# A minibinder against the archaeal TATA-box-binding protein

A phenylalanine projecting from a loop of the archaeal TATA-box-binding protein was the landmark of this site, with side chains from three strands of the starting 66-residue minibinder gathered around it. All structures and binding outcomes described here came from computation, not measurement.

Target sequence: MLATNKARIFPKIVIQNVVASARVKQEIDLHSIVRAFPDVEYRPEVFPGLAFRLKKPKSCVLIFNNGKMVCTGAKSEEESFRVVERVINLLRDAKIISTGEFEFEIQNIVASIDLGDVSIDIERLVYEIGRGIMYEPEQFPGAIYRMDDPKVVFLIFSSGKLVCAGAKKEEEIYRAVDRLVLTLKEIGVL

Starting binder: MLRVETYRLKNPEGDPNKSFWLVIVSDEDGKVVSSMVLVITKDNDVIKIEPLTPFELIEKKKLIEN

That residue, target Phe140, lay beside a largely nonpolar sheet surface that included Val153, Leu155 and Phe157. The binder's N-terminus rested on target Lys151 to Val153, and its helix met target Phe47. Each trial made substitutions in the working design, meaning the best binder up to that point.

## The central sheet and the start of the helix

Trial 1 changed tryptophan 21 to methionine and phenylalanine 55 to tyrosine, and the pair ranked better than the starting binder. On the second strand, Met21 kept the contact with target Phe140 but gave up Gln139 and Pro141. In the helix, Tyr55 still lay against target Val46 and Phe47 and added a hydrogen bond to Arg43. The new hydroxyl may have helped, though neither substitution was tested alone. Both were carried forward.

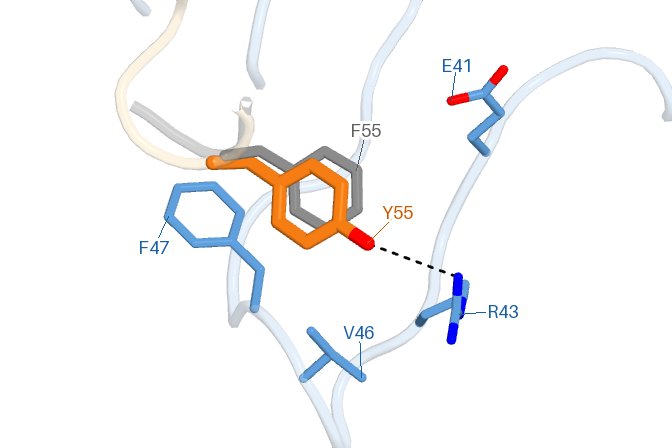
Phenylalanine 55 (gray) to tyrosine (orange), with target Glu41, Arg43, Val46 and Phe47 in blue. The close-ups each come from a single predicted structure, whose polar contacts are dashed; the description keeps to bonds found in a majority of the models.

In trial 2, valine 4 to isoleucine with glutamate 28 to glutamine left the prediction about level. Ile4, on the first strand, met target Ile144 and Val153 just as valine had, so its extra carbon found no new partner. Loop residue 28 lost only a glancing contact with target Lys151. Neither substitution was kept.

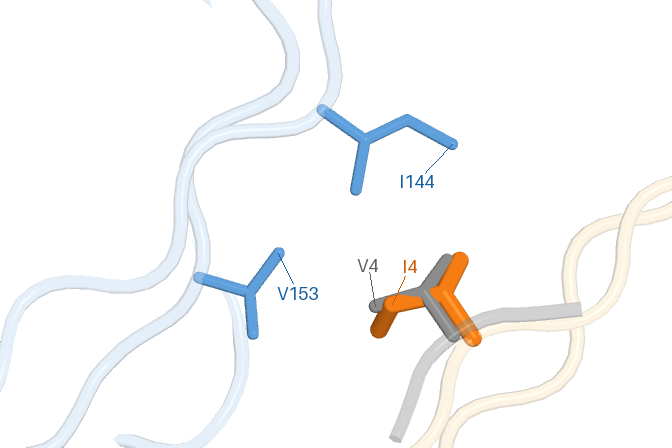
Valine 4 to isoleucine, beside target Ile144 and Val153.

Leucine 38 to phenylalanine, in trial 3, was predicted to diminish binding. From the third strand, the ring reached beyond target Phe140 to Leu155, Phe157 and Val163. However, binder Val23 lost target Leu155, binder Ile40 lost target Phe157, and binder Asn44 lost its backbone hydrogen bond to target Ser159. The larger side chain probably displaced its neighbors, and leucine stayed.

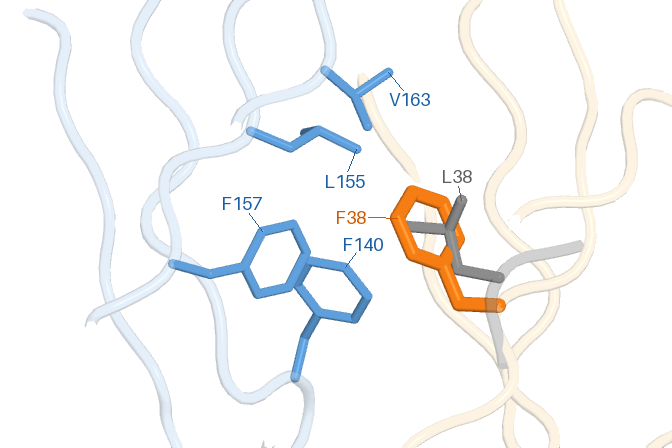
Leucine 38 to phenylalanine, among target Phe140, Leu155, Phe157 and Val163.

Trial 4 combined isoleucine 40 to methionine with glutamate 56 to tyrosine and came out behind the working design. Met40 kept the third strand's contacts with target Pro141 and Phe157, while Tyr56 in the helix lost glutamate's faint contact with target Arg53. The backbone hydrogen bonds from binder Leu2 to target Arg146 and binder Asn44 to target Ser159 also disappeared, although binder Asp45 picked up Ser159. Either substitution could have been responsible.

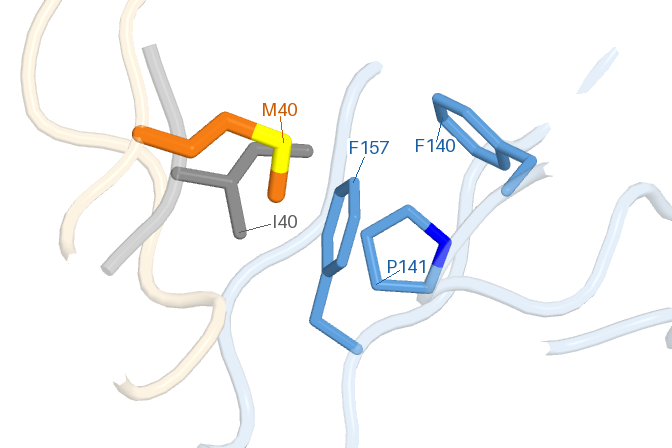
Isoleucine 40 to methionine, with target Phe140, Pro141 and Phe157.

## The N-terminal loop and the Arg53 edge

Trial 5, leucine 2 to phenylalanine, gave a predicted gain. This loop residue retained its backbone hydrogen bond to target Arg146 and its packing against Lys151, Val152 and Val153, and now reached Gly166 too. Glycine has no side chain, so it plausibly left a surface that a broad ring could cover better than leucine. Phe2 entered the working design.

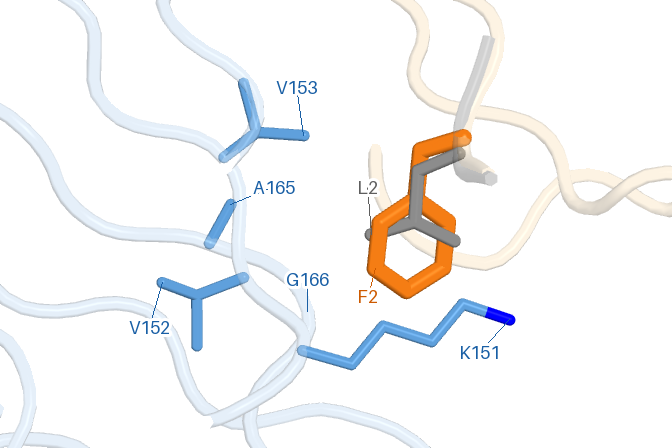
Leucine 2 to phenylalanine, with target Lys151, Val152, Val153, Ala165 and Gly166.

Changing phenylalanine 2 to valine and methionine 21 to phenylalanine in trial 6 produced a design that ranked worse. Val2 held only target Val153, losing the other packing and the bond to Arg146. Phe21 touched target Pro141 as well as Phe140. The shrunken N-terminal contact seemed the likelier cause, but the pairing left that unproven.

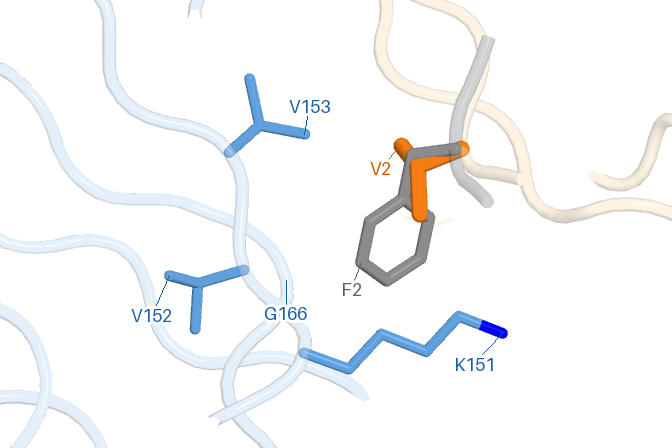
Phenylalanine 2 to valine, near target Lys151, Val152, Val153 and Gly166.

Trial 7 shortened glutamate 56 to aspartate and was predicted to boost binding. Where glutamate had only grazed target Arg53, aspartate formed a salt bridge with it. The charge was unchanged, which suggested that the shorter, less flexible side chain placed its carboxylate more suitably. Binder Ile49 also gained a contact with target Gln16, and Asp56 was adopted.

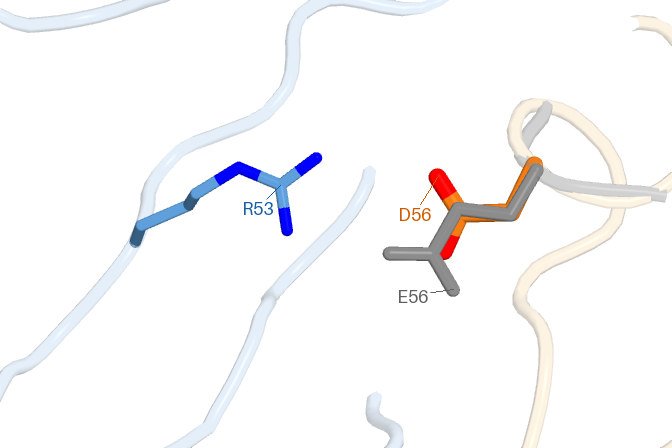
Glutamate 56 to aspartate, beside target Arg53.

With phenylalanine 2 to glutamine, trial 8 fell far behind in the prediction. The backbone bond to target Arg146 survived, but the packing dwindled to Val153, and binder Ile49 and Thr53 lost target Gln16 and Cys60, respectively. A flexible polar amide was apparently a poor replacement for the ring, even with the backbone still attached.

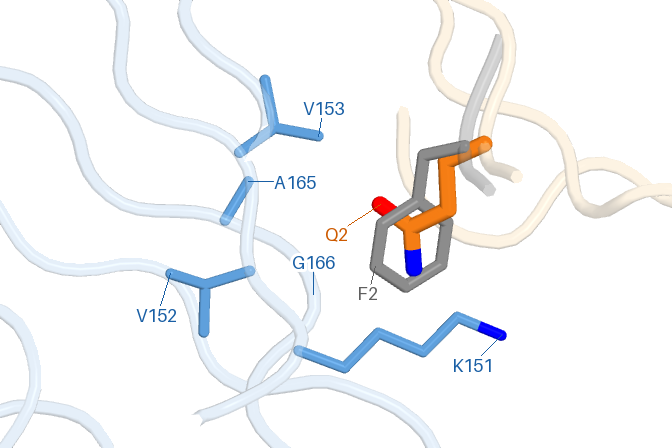
Phenylalanine 2 to glutamine, with target Lys151, Val152, Val153, Ala165 and Gly166.

## The binder's strands and their flanking contacts

Trial 9 changed glutamate 50 to isoleucine, and the binder was predicted to bind worse. Neither side chain at this fourth-strand position engaged the target consistently. Binder Tyr55 lost its contact with target Val46, but the contacts offered no clear explanation.

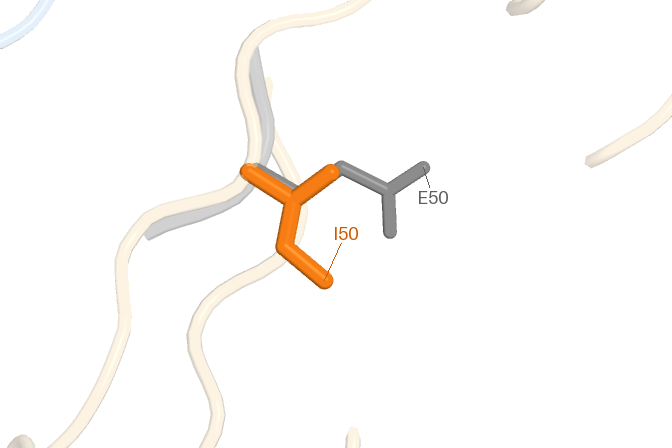
Glutamate 50 to isoleucine, with no target residue close enough to draw.

Valine 4 to leucine and valine 46 to isoleucine, paired in trial 10, brought a large predicted loss. Leu4 still touched target Ile144 and Val153, and binder Ile46, in a loop, still touched target Phe157 and Lys161. Binder Tyr55 again left target Val46. One or both valine sites may have had little room for a different shape, although the unchanged partners did not show this.

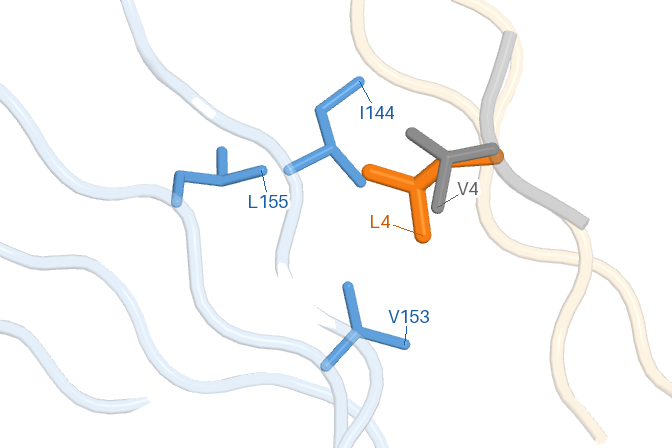
Valine 4 to leucine, against target Ile144, Val153 and Leu155.

Trial 11 introduced valine 23 to proline and glutamate 28 to aspartate, which together ranked worse. Pro23 kept target Leu155 but lost Phe140, and Asp28 had no lasting target partner. Binder Ile49 also lost target Gln16. Proline lacks the backbone amide hydrogen used in strand pairing, so it may have disturbed the second strand as well as the packing.

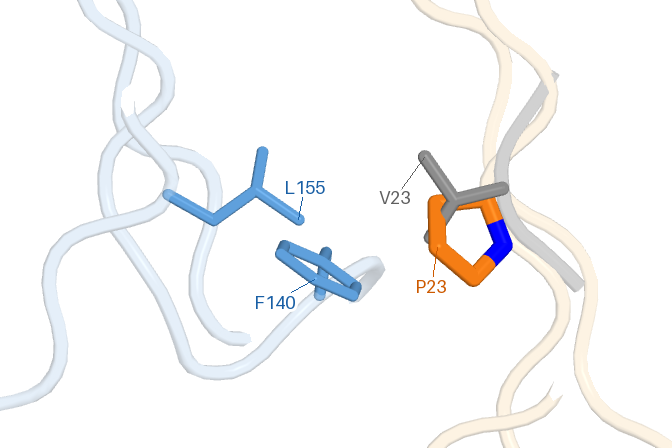
Valine 23 to proline, with target Phe140 and Leu155.

In trial 12, phenylalanine 2 to alanine with isoleucine 58 to leucine was predicted to diminish binding sharply. Ala2 retained only the backbone bond to target Arg146, whereas Leu58 in the helix still met target Phe47. Removal of the ring was the more plausible cause, in line with the glutamine result, though Leu58 could have contributed.

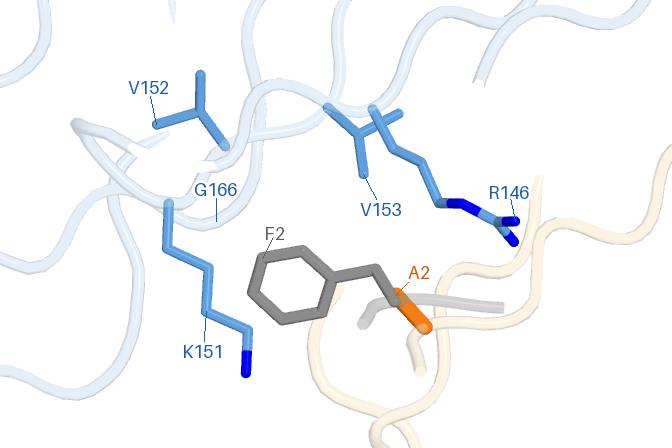
Phenylalanine 2 to alanine, near target Arg146, Lys151, Val152, Val153 and Gly166.

## The helix, the fourth strand and the adjoining loops

Leucine 63 to glutamate came out ahead in trial 13. This helix position had no stable target contact before or after. Elsewhere, binder Asn44 gained a hydrogen bond to the backbone of target Pro141 and packing against Pro141 and Phe157. Glutamate generally suits an exposed helix surface, but how it might have influenced that loop was unclear. Glu63 joined the working design.

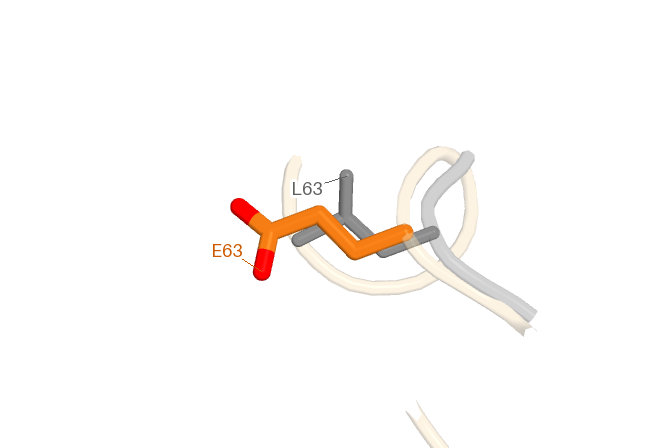
Leucine 63 to glutamate, with no target residue near enough to show.

Trial 14, threonine 53 to serine, ranked about the same. Without the methyl group, this loop residue kept target Thr72 and lost Cys60. Binder Tyr55 gained target Leu62, while binder Asn44 lost its new contacts with target Pro141 and Phe157, a reason not to credit those alone for the previous result. Threonine was retained.

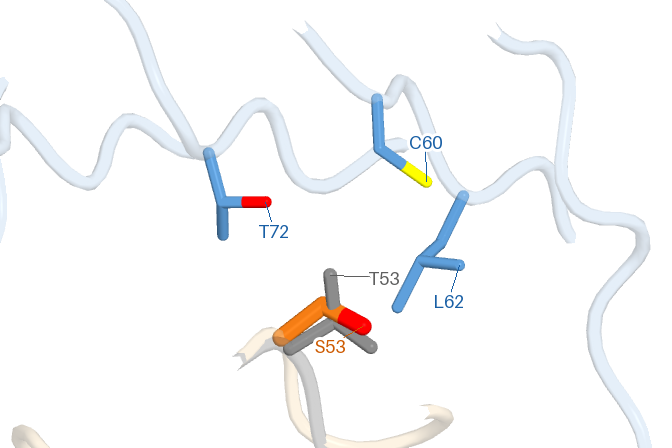
Threonine 53 to serine, with target Cys60, Leu62 and Thr72.

A large predicted loss followed asparagine 44 to glycine in trial 15. Glycine preserved the backbone hydrogen bond to target Ser159, but lost the bonds to Ser158 and the Pro141 backbone, along with the packing against Pro141 and Phe157. Binder Tyr55 also lost a hydrogen bond to target Glu41. Removing the amide probably cost the loop an anchor, and glycine may have made it more mobile.

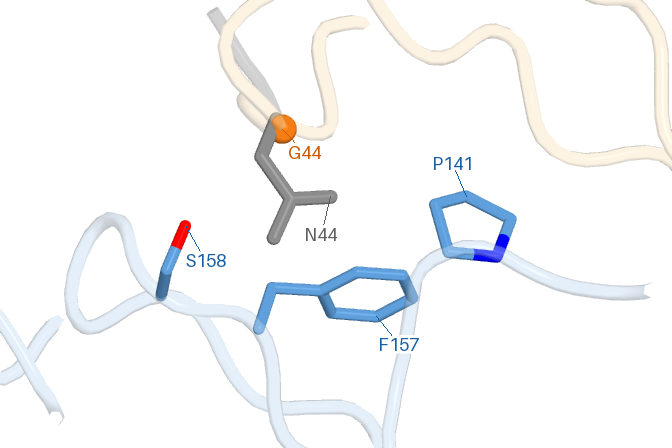
Asparagine 44 to glycine, beside target Pro141, Phe157 and Ser158.

Trial 16 changed lysine 48 to valine and ranked far worse than the working design. Neither residue, on the fourth strand, made a persistent contact with the target, so the contacts left this result unexplained. Lysine stayed.

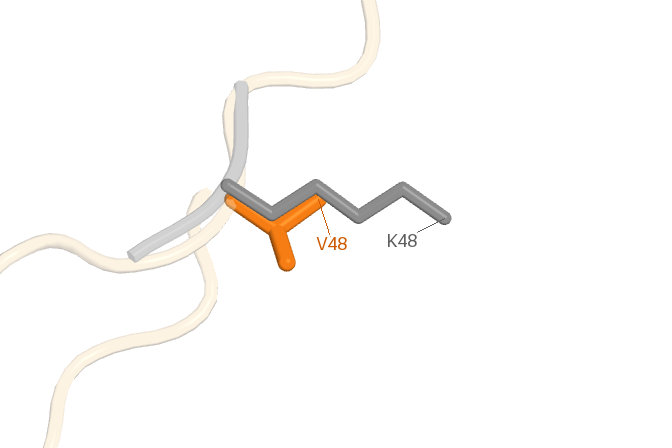
Lysine 48 to valine, with no target residue within drawing range.

## The whole interface

The best design overall was the one from trial 13, which ranked far better than the start and had a confidently predicted interface. Its new residues were Phe2, Met21, Tyr55, Asp56 and Glu63.

Final binder: MFRVETYRLKNPEGDPNKSFMLVIVSDEDGKVVSSMVLVITKDNDVIKIEPLTPYDLIEKKKEIEN

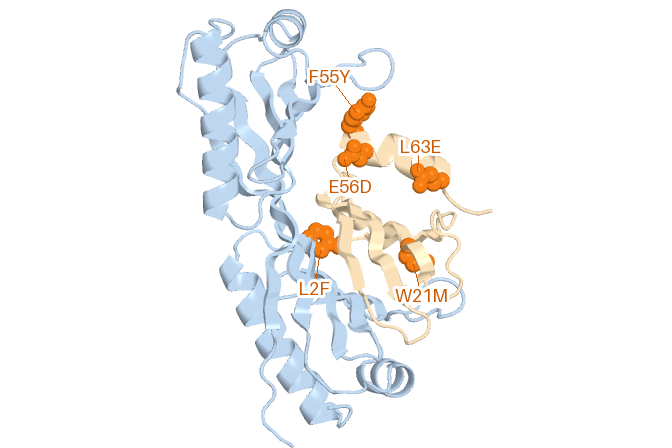
The final complex, with the target pale blue, the binder pale orange and the side chains that differ from the start as orange spheres.

The predictions favored an aromatic ring at binder position 2, spanning target Lys151 to Val153 and Gly166. Across the nonpolar surface around target Phe140, Val153 and Phe157, they favored moderately sized hydrophobic side chains: binder Val4, Met21, Val23, Leu38, Ile40 and Val46. Binder Pro54, Tyr55 and Ile58 covered target Phe47.

Around that packing, the preferred polar groups were an amide at binder position 44 for target Pro141 and Ser158, and a short acid at 56 for target Arg53. Binder Tyr55, adopted together with Met21, offered a hydrogen bond whose target partner in the final model was Glu41.

The predictions argued against small or polar residues at binder position 2, phenylalanine at 38 and glycine at 44. Proline at 23 and the enlargement of valines 4 and 46 were also disfavored, though only paired substitutions tested them. At 48, 50 and 63, charged residues ranked above the hydrophobic alternatives tried, despite making no lasting contact with the target.